Client: The target is a putative Se/S carrier protein-like domain-containing protein from Porphyromonas, possibly a single domain of it. My binder is an antibody Fv.

Target: MSYEADSRFFLFSTTRDFIRAMKAAEQAELTYRVIAVPTHLSAECGMCLHISSAQEELLETILKRISIPYTIGI

Starting design: VH: QVQLVQSGAEVKKPGASVKVSCKAFGYTFSSLMLHWVRQAPGQGLEWVGWILAKLGTTNYAQKFQGRVTMTRDTSISTAYMELSRLRSDDTAVYYCARLRLDDDDEDIWGQGTMVTVSS VL: DIQMTQSPSSVSASVGDRVTIACRASESVENSVNWYQQRPGKAPQLLIYAASNLESGVPSRFSGSGSGTDFTLTINSLQPEDFATYYCQQYFTSTITFGGGTKLEIK

Where do they meet?

Consultant: On a largely helical face. Target I19 and M22 offer nonpolar surface among charged R16, R20, K23 and E26, with strand residues V34 and M47 and several loops nearby. Numbering is sequential along each chain, and I mark antibody residues as heavy or light. All structures and outcomes here are computed predictions rather than measurements.

Client: What happens in the first round, with heavy D102T and light Y91R/F92M?

Consultant: Predicted affinity decreases sharply. In the starting design, heavy D102 forms a salt bridge with target K23, while the light Y91 and F92 backbones hydrogen-bond to target T15. The variant has no reliable placement, so I cannot tell which substitution is responsible.

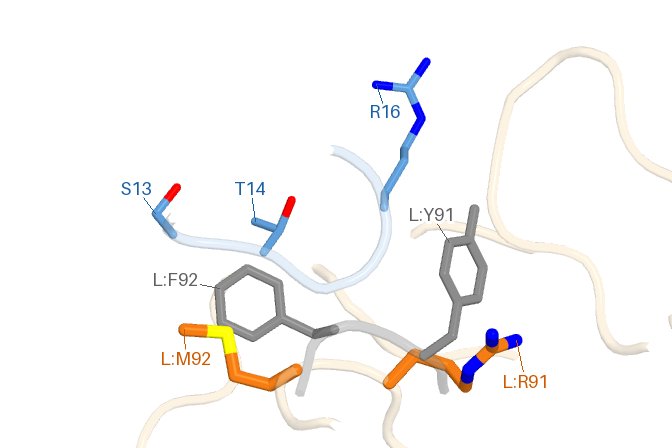
Light Y91R/F92M beside target S13, T14 and R16, with old side chains gray, new ones orange and target residues blue. Dashes in these pictures mark polar contacts in a single prediction; the discussion ignores those that don't recur across predictions.

Client: And heavy D102I alone?

Consultant: A large predicted gain, and this becomes the baseline. The CDR-H3 aspartate touches target R20 and pairs with K23, whereas isoleucine lies against R16, I19, R20 and K23. Arginine and lysine have long nonpolar stems, so this broader packing plausibly outweighs losing both the salt bridge and a light F92 hydrogen bond to target T15.

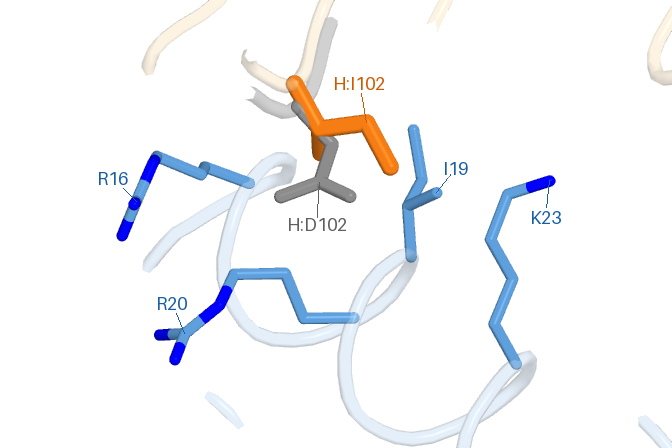
Heavy D102I among target R16, I19, R20 and K23.

Client: What about heavy L52A/L55I/T57V?

Consultant: That brings a large predicted loss. These CDR-H2 residues surround target V34, with the leucines also reaching M22 and Y32. Alanine would reduce the packing, and valine lacks the threonine hydroxyl that bonds to the V34 backbone. Both explanations are inferences, since the variant's pose is uncertain.

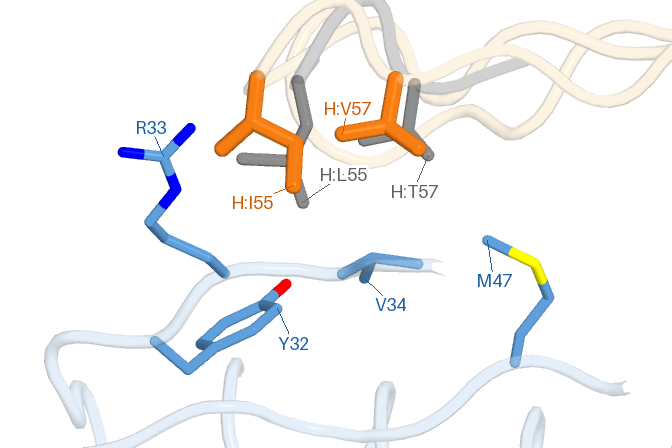
Heavy L55I/T57V near target Y32, V34 and M47.

Client: How does heavy N59I/I102Y with light S94H fare?

Consultant: Predicted affinity falls steeply. Heavy I59 and light H94 both gain contact with target M47, and the histidine also touches G46. Heavy Y102 hydrogen-bonds to target K23 and still meets I19, but gives up isoleucine's packing against R16 and R20. That may be the cost, though the new contacts could themselves fit poorly.

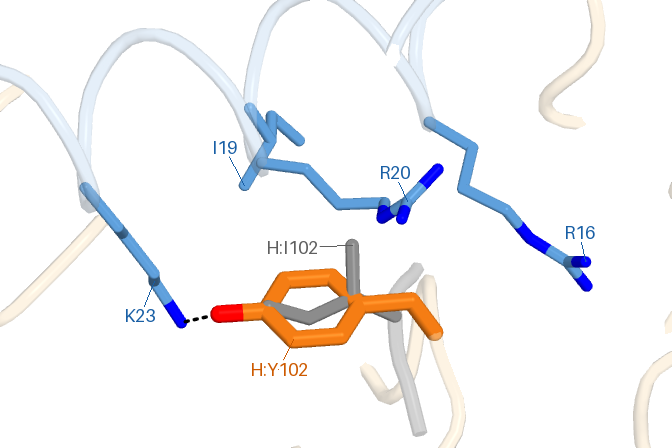
Heavy I102Y with target R16, I19, R20 and K23.

Client: What does heavy L52F do by itself?

Consultant: It causes a large predicted loss. Leucine rests against target M22 and V34, and with phenylalanine no dependable pose emerges. Both are hydrophobic, which suggests that shape matters here and a rigid ring is too bulky.

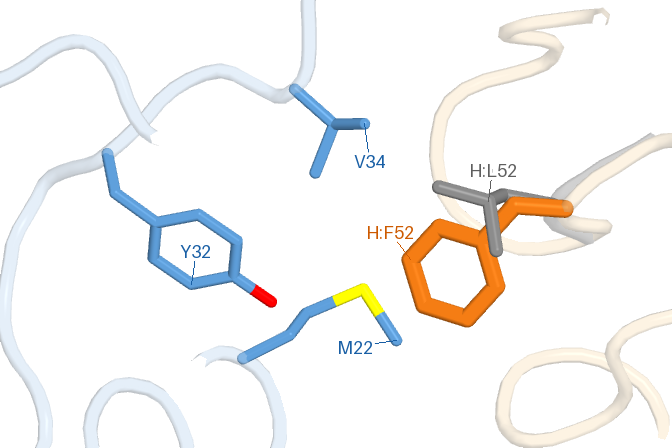
Heavy L52F beside target M22, Y32 and V34.

Client: And heavy A53I/I102D with light S32D?

Consultant: Predicted affinity decreases greatly. Heavy position 53 has no consistent target contact before or after, while light D32 gains a salt bridge to target R16. Heavy D102 recovers its pairing with target K23 but sheds the I19 and R16 packing. The added salt bridges do not rescue this combination.

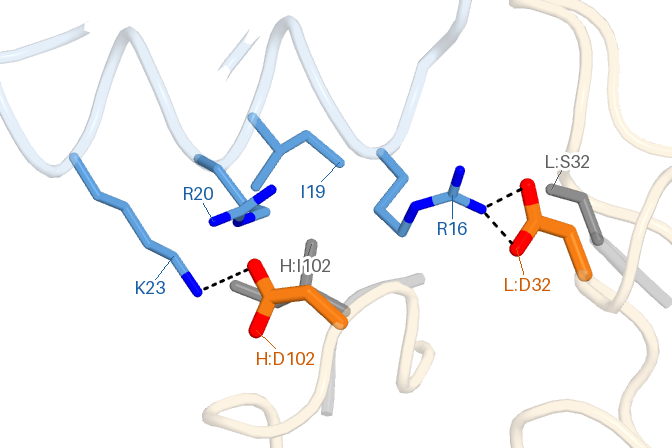
Heavy I102D and light S32D near target R16, I19, R20 and K23.

Client: What about heavy M33Y?

Consultant: The predicted loss is large. This CDR-H1 methionine leans on target I19, and the tyrosine variant cannot be placed with confidence. A flexible, slender side chain probably fits against the helix more easily than an aromatic ring.

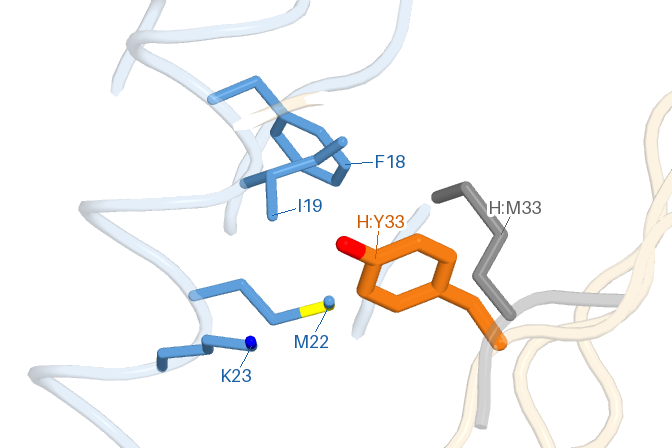
Heavy M33Y beside target F18, I19, M22 and K23.

Client: How does light E30R/F92K/S94A compare?

Consultant: Predicted affinity increases, and all three join heavy I102 in the baseline. Light E30 has no stable contact, whereas R30 touches target T14 and forms a salt bridge with E44. Light K92 also pairs with E44, keeping phenylalanine's T14 contact and adding to the backbone bonding with T15. Light A94 retains serine's bond to T15 and adds M47 packing and a backbone hydrogen bond with target C45. Charge complementarity and a snug CDR-L3 may both contribute.

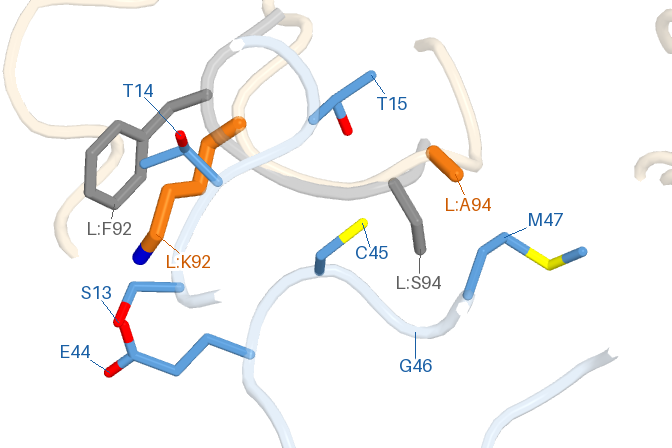
Light F92K/S94A with target T14, T15, E44, C45 and M47.

Client: What comes of heavy T57R/L101W/D103Y?

Consultant: A large predicted loss. In the baseline, heavy T57 bonds to the target V34 backbone, heavy L101 touches I19, and heavy D103 pairs with R16. Every replacement is bigger and an acidic partner disappears, but without a trustworthy pose, crowding is only a guess.

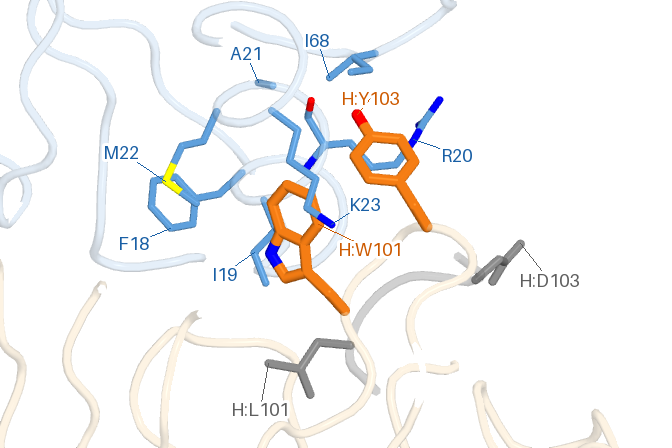
Heavy L101W/D103Y, overlaid on the earlier design's pose, near target I19, R20 and K23.

Client: And heavy L52V/L55S/R98Y?

Consultant: Predicted affinity drops far below the baseline. Heavy R98 sits close to target K23, so removing its charge could ease repulsion. However, shortening both leucines would probably weaken packing on target M22, Y32 and V34. The variant's contacts remain unresolved.

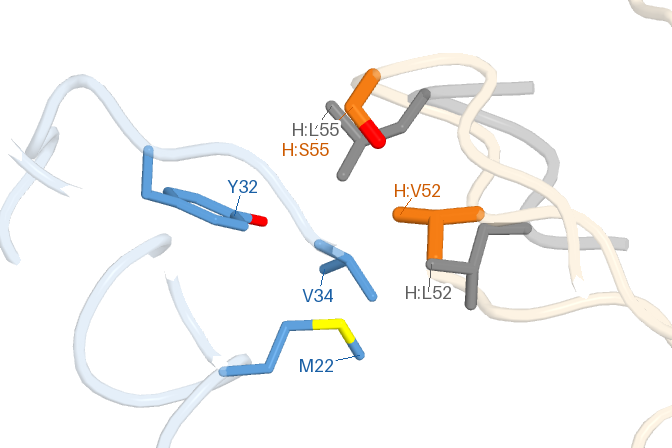
Heavy L52V/L55S beside target M22, Y32 and V34.

Client: What about heavy T57L/R98Y with light Y91W?

Consultant: This round gives a large predicted loss, with no reliable pose. The like charge near target K23 is again removed, but heavy L57 cannot make threonine's side-chain hydrogen bond. Tryptophan might also displace the light Y91 backbone from target T15. These effects cannot be separated.

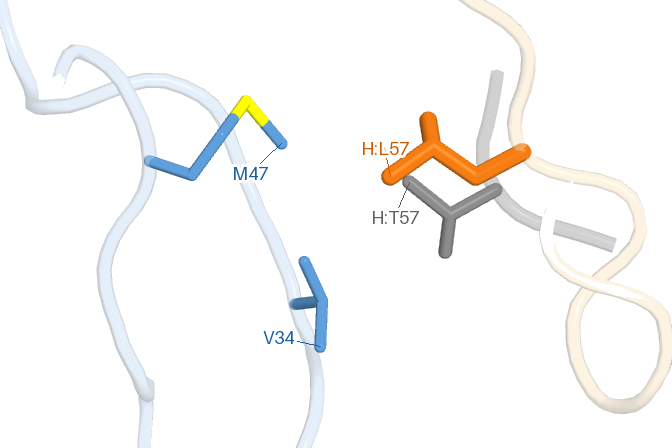
Heavy T57L near target V34 and M47.

Client: How does heavy M33W/W50I/L52M do?

Consultant: Predicted affinity decreases substantially. Heavy W33 extends beyond target I19 to F18 and M22, but heavy I50 loses tryptophan's contact with M47, and heavy M52 keeps only V34. Heavy I102 also slips off target R20. Extra packing in one place seems not to repay the losses around it.

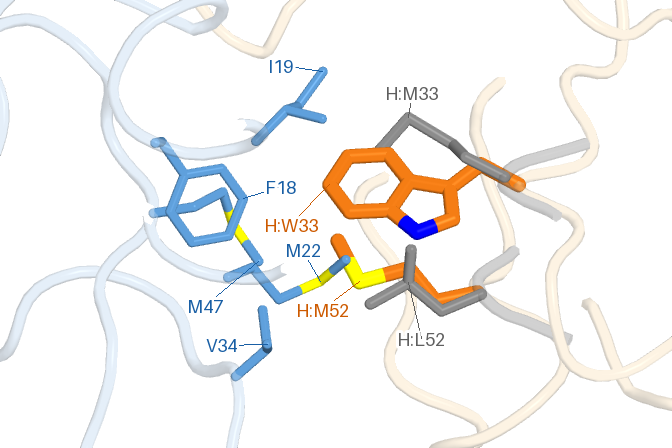
Heavy M33W/L52M with target F18, I19, M22, V34 and M47.

Client: And heavy M33F/K54T/L101K?

Consultant: The result is a large predicted loss. Heavy M33 and L101 both cover target I19, while heavy K54 pairs with E26. The substitutions would bring a ring and a charge to a nonpolar patch and remove that salt bridge, although the new pose is too uncertain to confirm this.

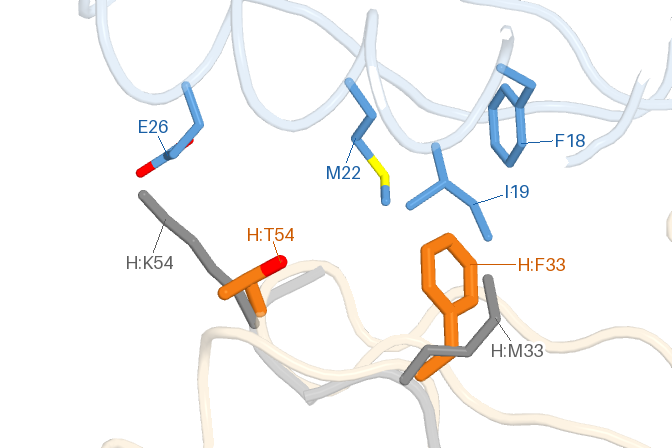
Heavy M33F/K54T, overlaid on the earlier design's pose, beside target F18, I19, M22 and E26.

Client: What happens with heavy I102D and light R30E/K92V?

Consultant: Predicted affinity decreases sharply. Light E30 only grazes target T14, and neither it nor light V92 pairs with E44. Light A94 loses its bond to target C45, and heavy D102 trades broad packing for the K23 salt bridge. Losing positive charge near E44 is a plausible contributor.

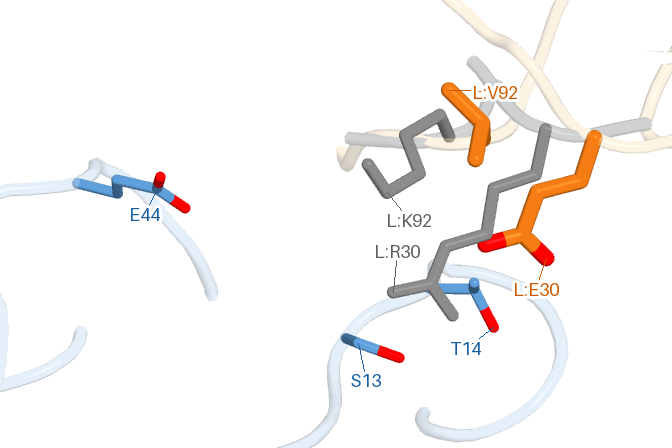
Light R30E/K92V near target S13, T14 and E44.

Client: And heavy K54H/I102D with light R30K?

Consultant: A predicted gain, so all three are carried forward. Heavy H54 gives up the salt bridge with target E26 but still touches it, adding M22 packing and a hydrogen bond to Y32. Light K30 exchanges target T14 and E44 for a hydrogen bond to S13, while light K92 leaves T14 but holds E44.

Heavy D102 packs less widely than isoleucine, yet this time keeps target I19 while pairing with K23. Given the earlier predicted gain from isoleucine, the other substitutions may compensate, or aspartate may sit better here. The contacts do not settle it.

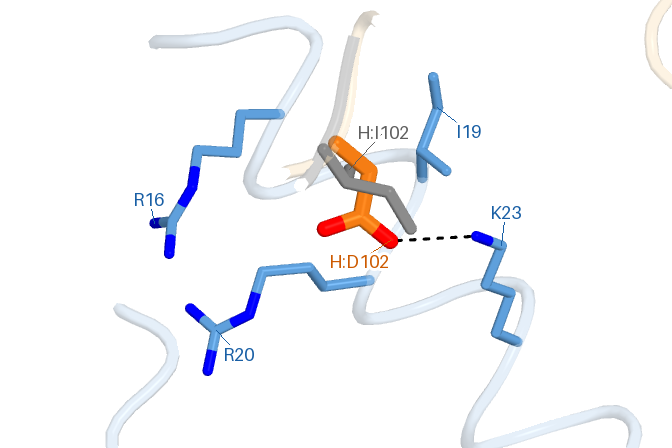
Heavy I102D among target R16, I19, R20 and K23.

Client: Which design is best overall?

Consultant: That last one, a large predicted gain over the start. It carries heavy K54H and light E30K/F92K/S94A, with heavy position 102 back at aspartate.

Final design: VH: QVQLVQSGAEVKKPGASVKVSCKAFGYTFSSLMLHWVRQAPGQGLEWVGWILAHLGTTNYAQKFQGRVTMTRDTSISTAYMELSRLRSDDTAVYYCARLRLDDDDEDIWGQGTMVTVSS VL: DIQMTQSPSSVSASVGDRVTIACRASESVKNSVNWYQQRPGKAPQLLIYAASNLESGVPSRFSGSGSGTDFTLTINSLQPEDFATYYCQQYKTATITFGGGTKLEIK

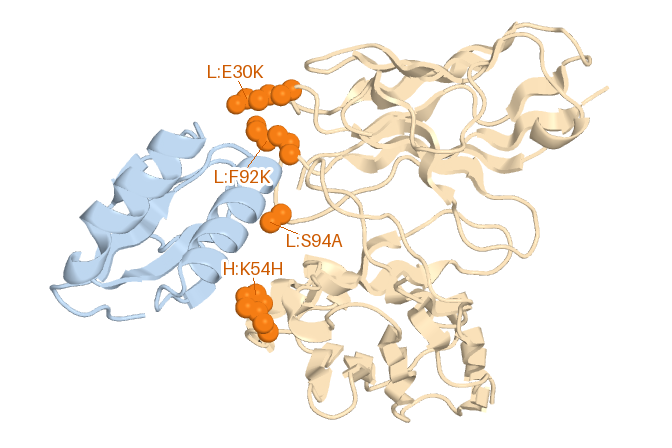
The whole final complex, with the target pale blue, the binder pale orange and side chains that differ from the start as orange spheres.

Client: So what does this target want from a binder?

Consultant: The predictions favor medium-sized nonpolar side chains over target I19, M22 and V34, supplied by heavy M33, L52, L55 and L101. Alongside them, heavy T57 meets V34 and heavy W50 covers M47. Heavy H54 suits the M22, Y32 and E26 edge, though its contribution is never isolated.

Around that core, they favor acidic heavy D103 and D105 facing target R16 and K23. Heavy position 102 can take isoleucine or, in some combinations, aspartate. On the light chain, they favor positive charge at positions 30 and 92 near target E44, a small residue at 94, and a CDR-L3 backbone able to bond with target T15 and C45.

The clearest things to avoid are heavy M33Y and L52F, each a large predicted loss alone. Combinations that shorten the CDR-H2 leucines, replace heavy T57 or L101, or strip the positive charge facing target E44 also lower predicted affinity, though the responsible substitution is less certain.